Substitutions in a minibinder against ferredoxin

The target is ferredoxin from Actinomycetes.

Target sequence: MKVTVDEERCCGAGTCVLLAPDVFDQREDDGIVLLLDEHPGEELHATVREAATVCPGAAISLEDNS

Starting binder sequence: SKEIRNAVLKIMRLNEKGEITKDIIRDIIRENVKSLEAFLLFAKAFGEIHMEFKEEARNDPERIKRLIRLSKLFVKAGREVLKELEAAEHN

In silico complex, binder last:
């Protein structure tokens, strides 16, 4: 799984950090998403999919690696 | 649900009054969330309503700063409740 973020779509609500803190963080001054792990391990995939689904700005894109 | 949306709006209103804390947010979440499924619904509602408030505040930098601080408090409070829910499922 490859994770990408679109900072322009991010609203800074923190839902991605809440749901997947090993993969996402918030910038201190504006709360915009920081990507910590572009290729999260399989144990994190369900949580990362939940974070992408919940994101109010749809800022998180996921690609399956085959 | 209507109850979850109302709880999120309570958080937003308390934040505008300067009365919100991590512990208040945590207690509101605990009252309204009893399962991991409900927690995801709460997080989704918070994200959507926070986005609406931030768009409304786009010309008010002080209100935006308070909303950004609120998102960080929500993350801290939500992580506490999520840990409790996860622990309860393993017992």
């Amino acid at each position: 799984m490859k994770v990408t973020v679109d900072e322009e779509r991010c609203c800074g609500a923190g839902t991605c950090v809440l749901l997947a803190p090993d993969v996402f963080d918030q910038r201190e001054d504006d709360g915009i998403v920081l990507l910590l792990d572009e290729h999260p391990g399989e144990e994190l995939h369900a949580t990362v999919r939940e974070a992408a689904t919940v994101c109010p700005g749809a800022a998180i894109s996921l690609e399956d690696n085959s | 649900s209507k109850e979850i949306r109302n709880a999120v709006l309570k958080i937003m209103r308390l934040n505008e009054k300067g009365e919100i804390t991590k512990d208040i947010i945590r207690d509101i979440i605990r009252e309204n969330v009893k399962s991991l499924e409900a927690f995801l619904l709460f997080a989704k509602a918070f994200g959507e309503i926070h986005m609406e408030f931030k768009e409304e505040a786009r010309n008010d930098p002080e209100r935006i700063k308070r909303l950004i601080r609120l998102s960080k408090l929500f993350v801290k409070a939500g992580r506490e409740v999520l840990k409790e829910l996860e622990a309860a499922e393993h017992n």

Every structure and outcome we discuss comes from a computer prediction, and none has been measured.

We begin by changing the binder's Ala43 to Phe and Lys72 to Val, and the design ranks far lower than the start. Ala43 only grazes the target's Thr15, Leu18 and Val54, while Lys72 forms a salt bridge and a backbone hydrogen bond with the target's Glu28. The variant cannot be placed reliably, so we have no new contacts to read. The ring may be too bulky at 43, or valine may offer too little at 72.

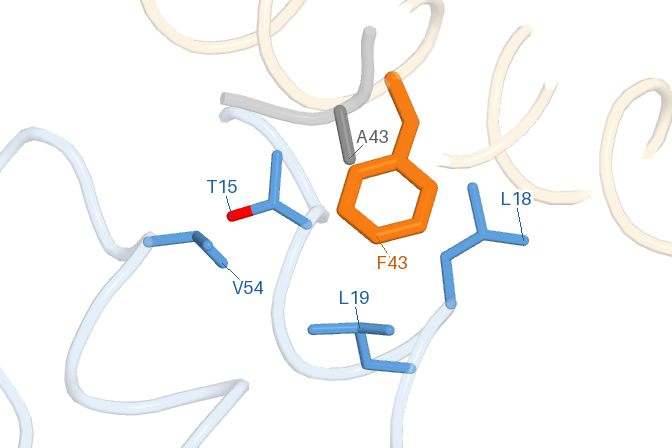
Ala43 to Phe near the target's Thr15, Leu18, Leu19 and Val54, with the old side chain gray, the new one orange and target residues blue. In every panel, a dashed line is a polar contact in that particular model; the text follows the consensus of the predictions, so the two can differ.

Back on the starting binder, we change Lys54 to Phe and Phe74 to Trp. This design ranks lower. Lys54 donates a hydrogen bond to the backbone of the target's Cys11, whereas phenylalanine can only rest against that residue. Trp74 lies on the target's Leu18 just as Phe74 does, so the lost hydrogen bond is the more visible suspect.

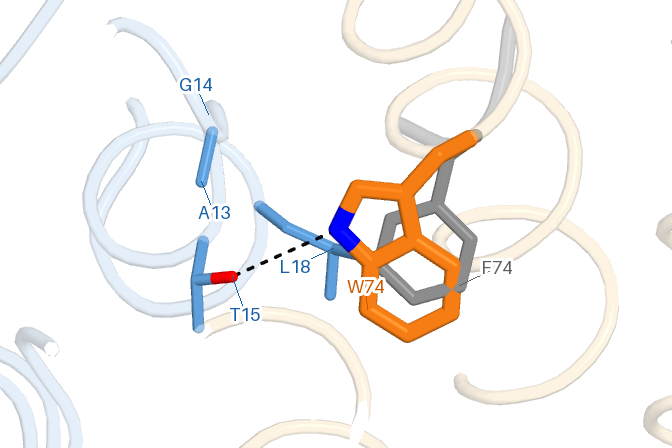
Phe74 to Trp, with the target's Ala13, Gly14, Thr15 and Leu18.

Changing Glu48 to Ile, His50 to Arg and Ser71 to Glu ranks far lower than the start, with no dependable binding arrangement. Originally, Glu48 hardly reaches the target, His50 rests on its Ala13, and Ser71 hydrogen-bonds to its Gly12 backbone and Gln26. A longer, charged side chain probably fits the serine's place poorly, though we cannot separate the three substitutions.

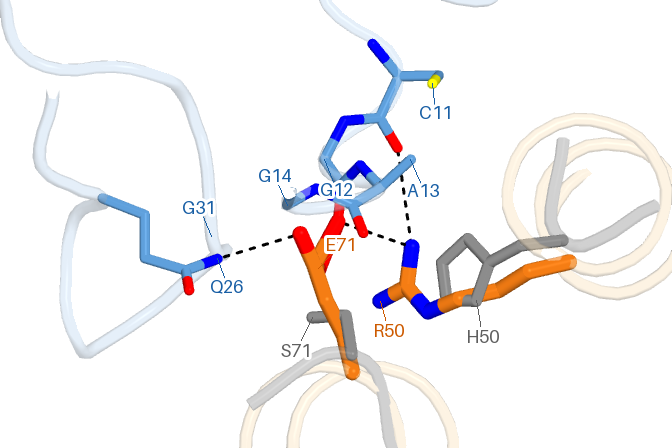
Ser71 to Glu and His50 to Arg, with the target's Cys11 through Gly14, Gln26 and Gly31.

Next come Ala43 to Val and Lys72 to Phe, and the design ranks higher than the start. Val43 nestles against the target's Thr15, Leu18 and Leu19, apparently filling space that alanine leaves open. Phe72 gives up lysine's polar bonds to the target's Glu28 and lies against its Gln26 and Gly31. Better packing at either position could explain the gain. We carry both forward in the best design so far.

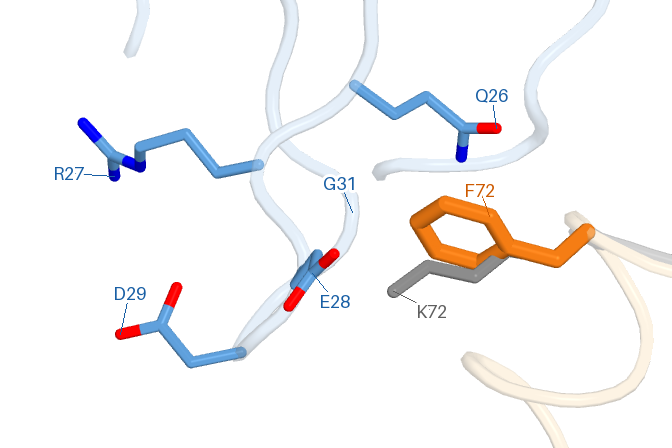
Lys72 to Phe beside the target's Gln26 through Asp29 and Gly31.

Adding His50 to Tyr and Leu82 to Lys gives a design that ranks higher again. Where histidine meets only the target's Ala13, tyrosine spreads across Cys11, Gly12 and Ala13. Lys82, like the leucine, stays at the margin. Elsewhere, the binder's Leu40 picks up the target's Val54, while the binder's Arg79 loses its hold on the target's Leu18 and Pro21. The larger ring's coverage of the loop is a plausible cause, and we keep both substitutions.

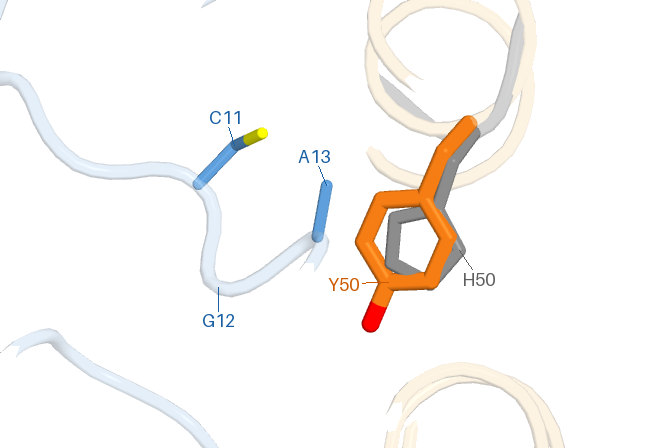
His50 to Tyr, with the target's Cys11, Gly12 and Ala13.

With Ile68 to Arg, Phe72 to Thr and Arg79 to Trp, the design ranks far lower than the best so far. Ile68 touches the target's Asp30; Arg68 reaches more of that acidic loop and hydrogen-bonds to the target's backbone at Arg27 and Glu28. Trp79 adds packing against the target's Leu18 and Pro21. Thr72, however, makes no lasting contact, and the binder's Val75 slips off the target's Val17. The added contacts seem not to repay those losses.

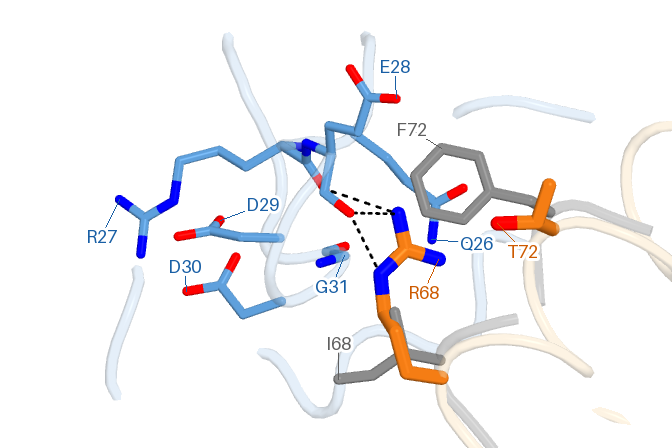
Ile68 to Arg and Phe72 to Thr along the target's Gln26 through Gly31.

We set those aside and try Glu3 to Pro, Glu48 to Asp and Lys54 to Arg. The result ranks higher. Position 3 has no steady contact either way, and position 48 still only skims the target's Pro56. Arg54 keeps the hydrogen bond to the target's Cys11 backbone and adds one to its Asp30 backbone. Arginine's branched tip can bridge two loops, making it the likeliest contributor, although it is not tested alone. All three join the best design so far.

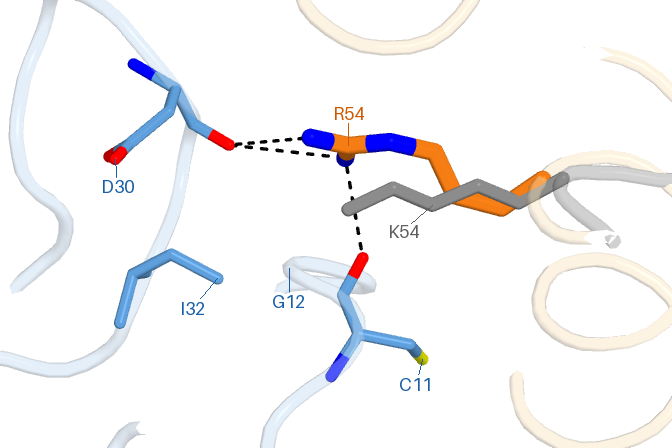
Lys54 to Arg among the target's Cys11, Gly12, Asp30 and Ile32.

Now take Val43 to Ser, Gly47 to Tyr and Phe72 to Tyr. This design ranks far lower, and its position on the target is uncertain. Serine would weaken valine's nonpolar contact with the target's Leu18 and Leu19. Gly47 lies just within reach of the target's Ala13, Thr15 and Pro56, where a tyrosine may have no room. We cannot tell what the extra hydroxyl at 72 does.

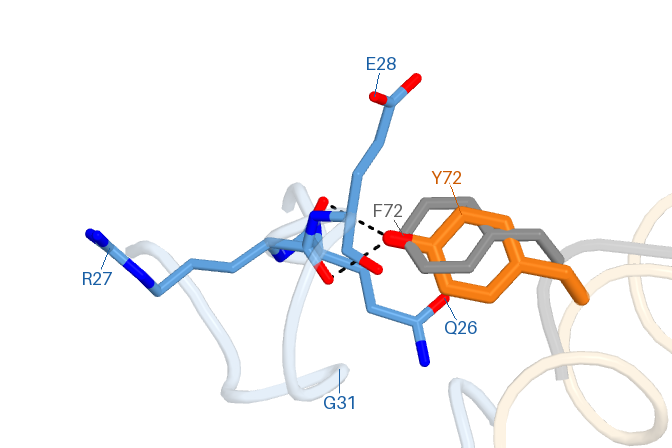
Phe72 to Tyr, with the target's Gln26, Arg27, Glu28 and Gly31.

Val75 to Leu together with Gly78 to Tyr also ranks far lower than the best design so far. Val75 sits on the target's Gly14, Val17 and Leu18, and leucine loses Gly14. Tyr78 presses on that same Leu18, which glycine scarcely reaches. Meanwhile the binder's Phe39 leaves the target's Leu18, and the binder's Ser71 loses the target's Gly12 and Ala13. This suggests that the extra bulk shifts the binder out of its close fit.

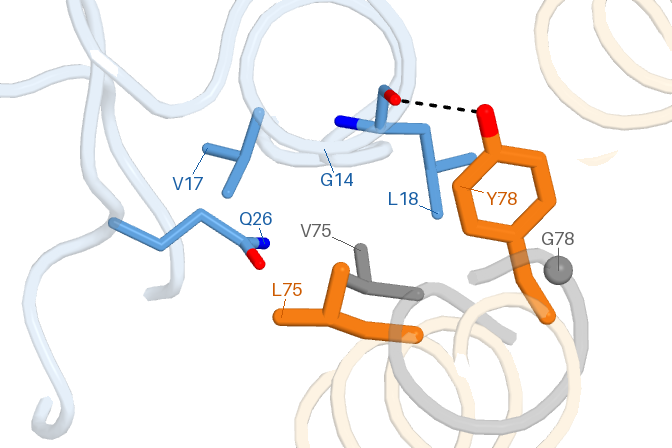
Val75 to Leu and Gly78 to Tyr near the target's Gly14, Val17, Leu18 and Gln26.

When we change Phe39 to Ile and Ile68 to Glu, the design ranks lower. Ile39 loses the ring's contact with the target's Leu18. Glu68 still touches the target's Asp30, but now brings like charges together, and the binder's Arg54 loses its hydrogen bond there. Lost packing and charge repulsion may both contribute.

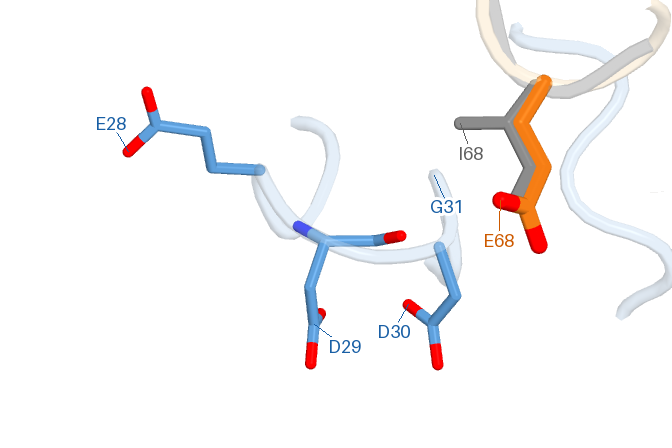
Ile68 to Glu beside the target's Glu28, Asp29, Asp30 and Gly31.

A design with Met51 to Tyr, Ser71 to Leu and Phe72 to Leu ranks far lower than the best so far. Tyr51 keeps methionine's contacts with the target's Cys11 and Pro56 and adds Gly57, while Leu72 retains the target's Gln26 but loses Glu28. Leu71 touches the target's Gly14 and, lacking a hydroxyl, cannot make serine's hydrogen bonds to Gly12 and Gln26. Losing that polar anchor probably accounts for part of the drop.

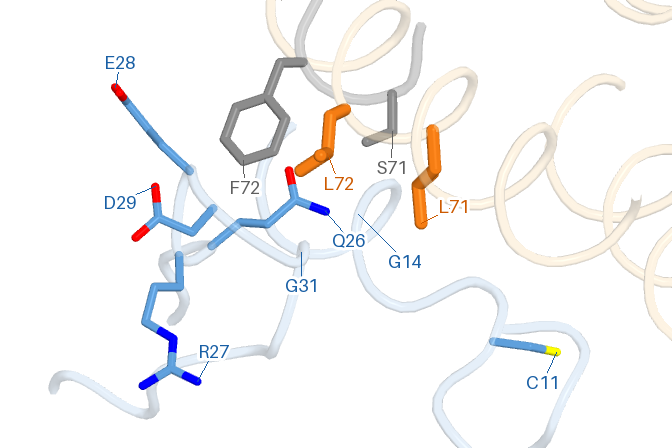
Phe72 to Leu and Ser71 to Leu, with the target's Cys11, Gly14, Gln26 through Asp29 and Gly31.

We return to the best design so far and change Lys44 to Thr and Tyr50 to Ile. It ranks far lower. Threonine nearly loses lysine's contact with the target's Val54. Ile50 reaches only the target's Ala13, leaving Cys11 and Gly12, and the binder's Val75 comes away from the target's Val17 and Leu18. These shorter, branched side chains seem unable to span the same surface.

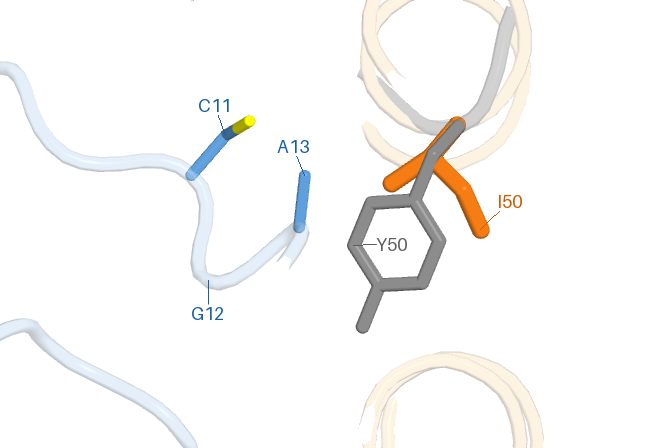
Tyr50 to Ile, with the target's Cys11, Gly12 and Ala13.

The pair Phe72 to Leu and Arg79 to Val ranks lower than the best design so far. Leu72 still meets the target's Gln26 and Glu28, and Val79 still meets its Leu18. The contacts do not explain this one.

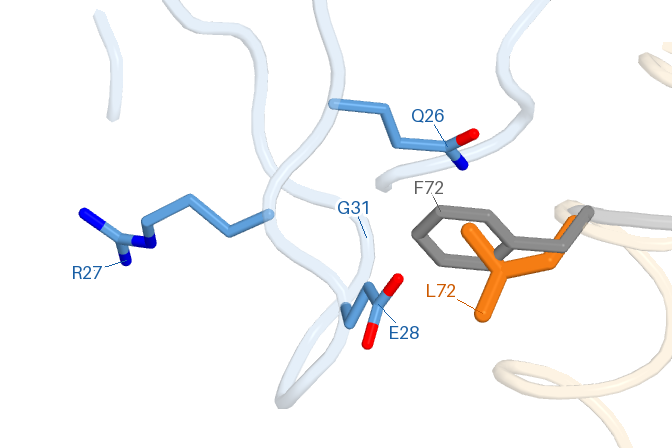
Phe72 to Leu near the target's Gln26, Arg27, Glu28 and Gly31.

If we instead make Lys44 to Ile, Phe72 to Tyr and Val75 to Glu, the design ranks far lower. Ile44 preserves the contact with the target's Val54, and Tyr72 trades packing on the target's Glu28 for backbone hydrogen bonds from Gln26 through Glu28. Glu75 loses the target's Gly14 and puts a charge against its nonpolar Val17 and Leu18. The cost of shielding that charge from water is a likely explanation.

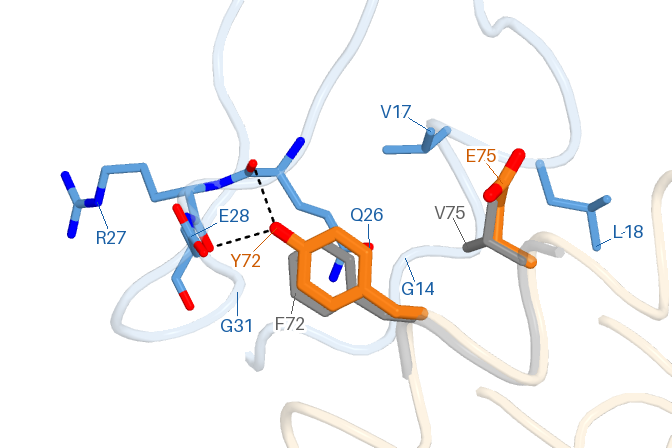
Phe72 to Tyr and Val75 to Glu, with the target's Gly14, Val17, Leu18 and Gln26 through Glu28.

Combining Val43 to Trp, Gly47 to Tyr and Val75 to Lys ranks far lower than the best design so far, and no trustworthy complex emerges. Both valines normally fit against the target's helix around Leu18, with Gly47 near its Thr15. Two large rings and a charge are probably more than this snug region can accept.

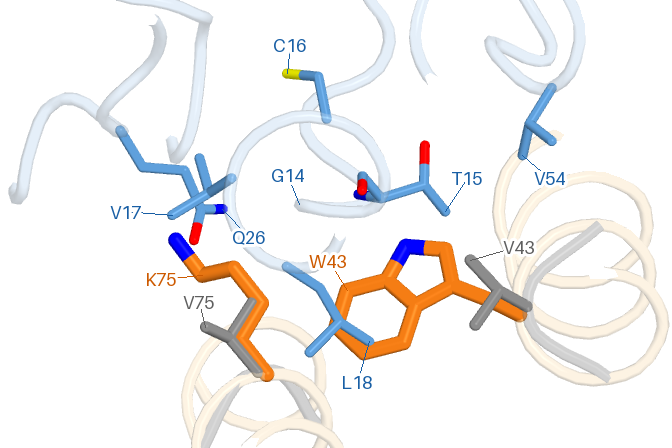
Val43 to Trp and Val75 to Lys, overlaid on the earlier design's pose, with the target's Gly14 through Leu18, Gln26 and Val54.

We then change Tyr50 to Arg, Ser71 to Arg and Phe72 to Arg, and this design ranks far lower than the best so far. Arg50 and Arg72 exchange ring packing for hydrogen bonds to the target's backbone at Cys11 and Glu28, respectively. Arg71 touches the target's Ala13 and Gln26 without serine's hydrogen bonds, and the binder's Val75 loses the target's Val17 and Leu18. Even beside an acidic loop, positive charge appears to be a poor replacement for fit.

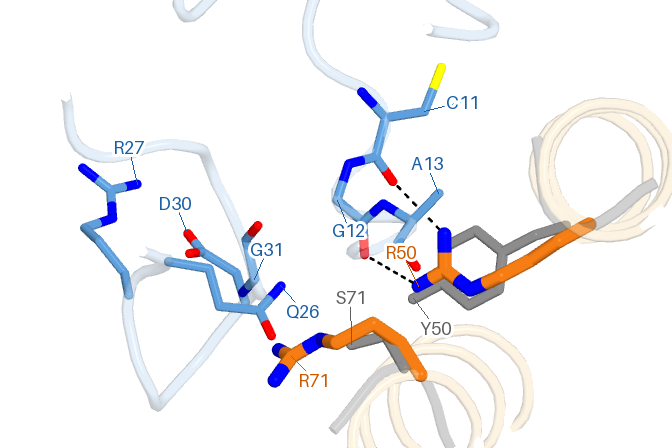
Ser71 to Arg and Tyr50 to Arg, with the target's Cys11 through Ala13, Gln26, Arg27, Asp30 and Gly31.

The best design overall therefore carries Glu3 to Pro, Ala43 to Val, Glu48 to Asp, His50 to Tyr, Lys54 to Arg, Lys72 to Phe and Leu82 to Lys. It ranks far higher than the start, and its interface is predicted with confidence.

Its sequence is: SKPIRNAVLKIMRLNEKGEITKDIIRDIIRENVKSLEAFLLFVKAFGDIYMEFREEARNDPERIKRLIRLSFLFVKAGREVKKELEAAEHN

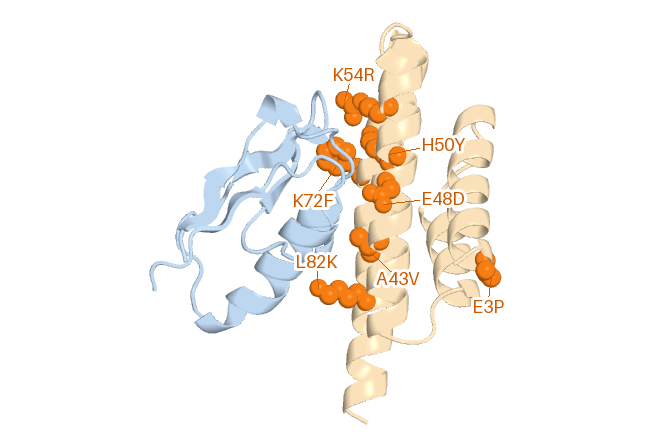
The whole final complex, with the target pale blue, the binder pale orange and side chains that differ from the start as orange spheres.

So what does this target want? Because the substitutions come in groups, each preference is an inference. The predictions favor a binder whose third and fourth helices cover the target's nonpolar patch at Val17, Leu18 and Leu19, using compact valines at binder positions 43 and 75, supported by Phe39, Leu40 and Phe74. Along the target's loop from Cys11 to Ala13, they favor a broad aromatic ring at binder position 50, an arginine at 54 that bridges to the target's Asp30 backbone, and a small serine at 71 that hydrogen-bonds to the target's Gly12 and Gln26. At binder position 72, they favor phenylalanine lying against the target's Gln26 and Glu28.

They disfavor designs that put large rings at binder positions 43, 47 or 78, a charge at 75, an acid at 68, or a larger residue in place of Ser71. Above all, the predictions favor preserving this close fit over collecting extra contacts around its edges.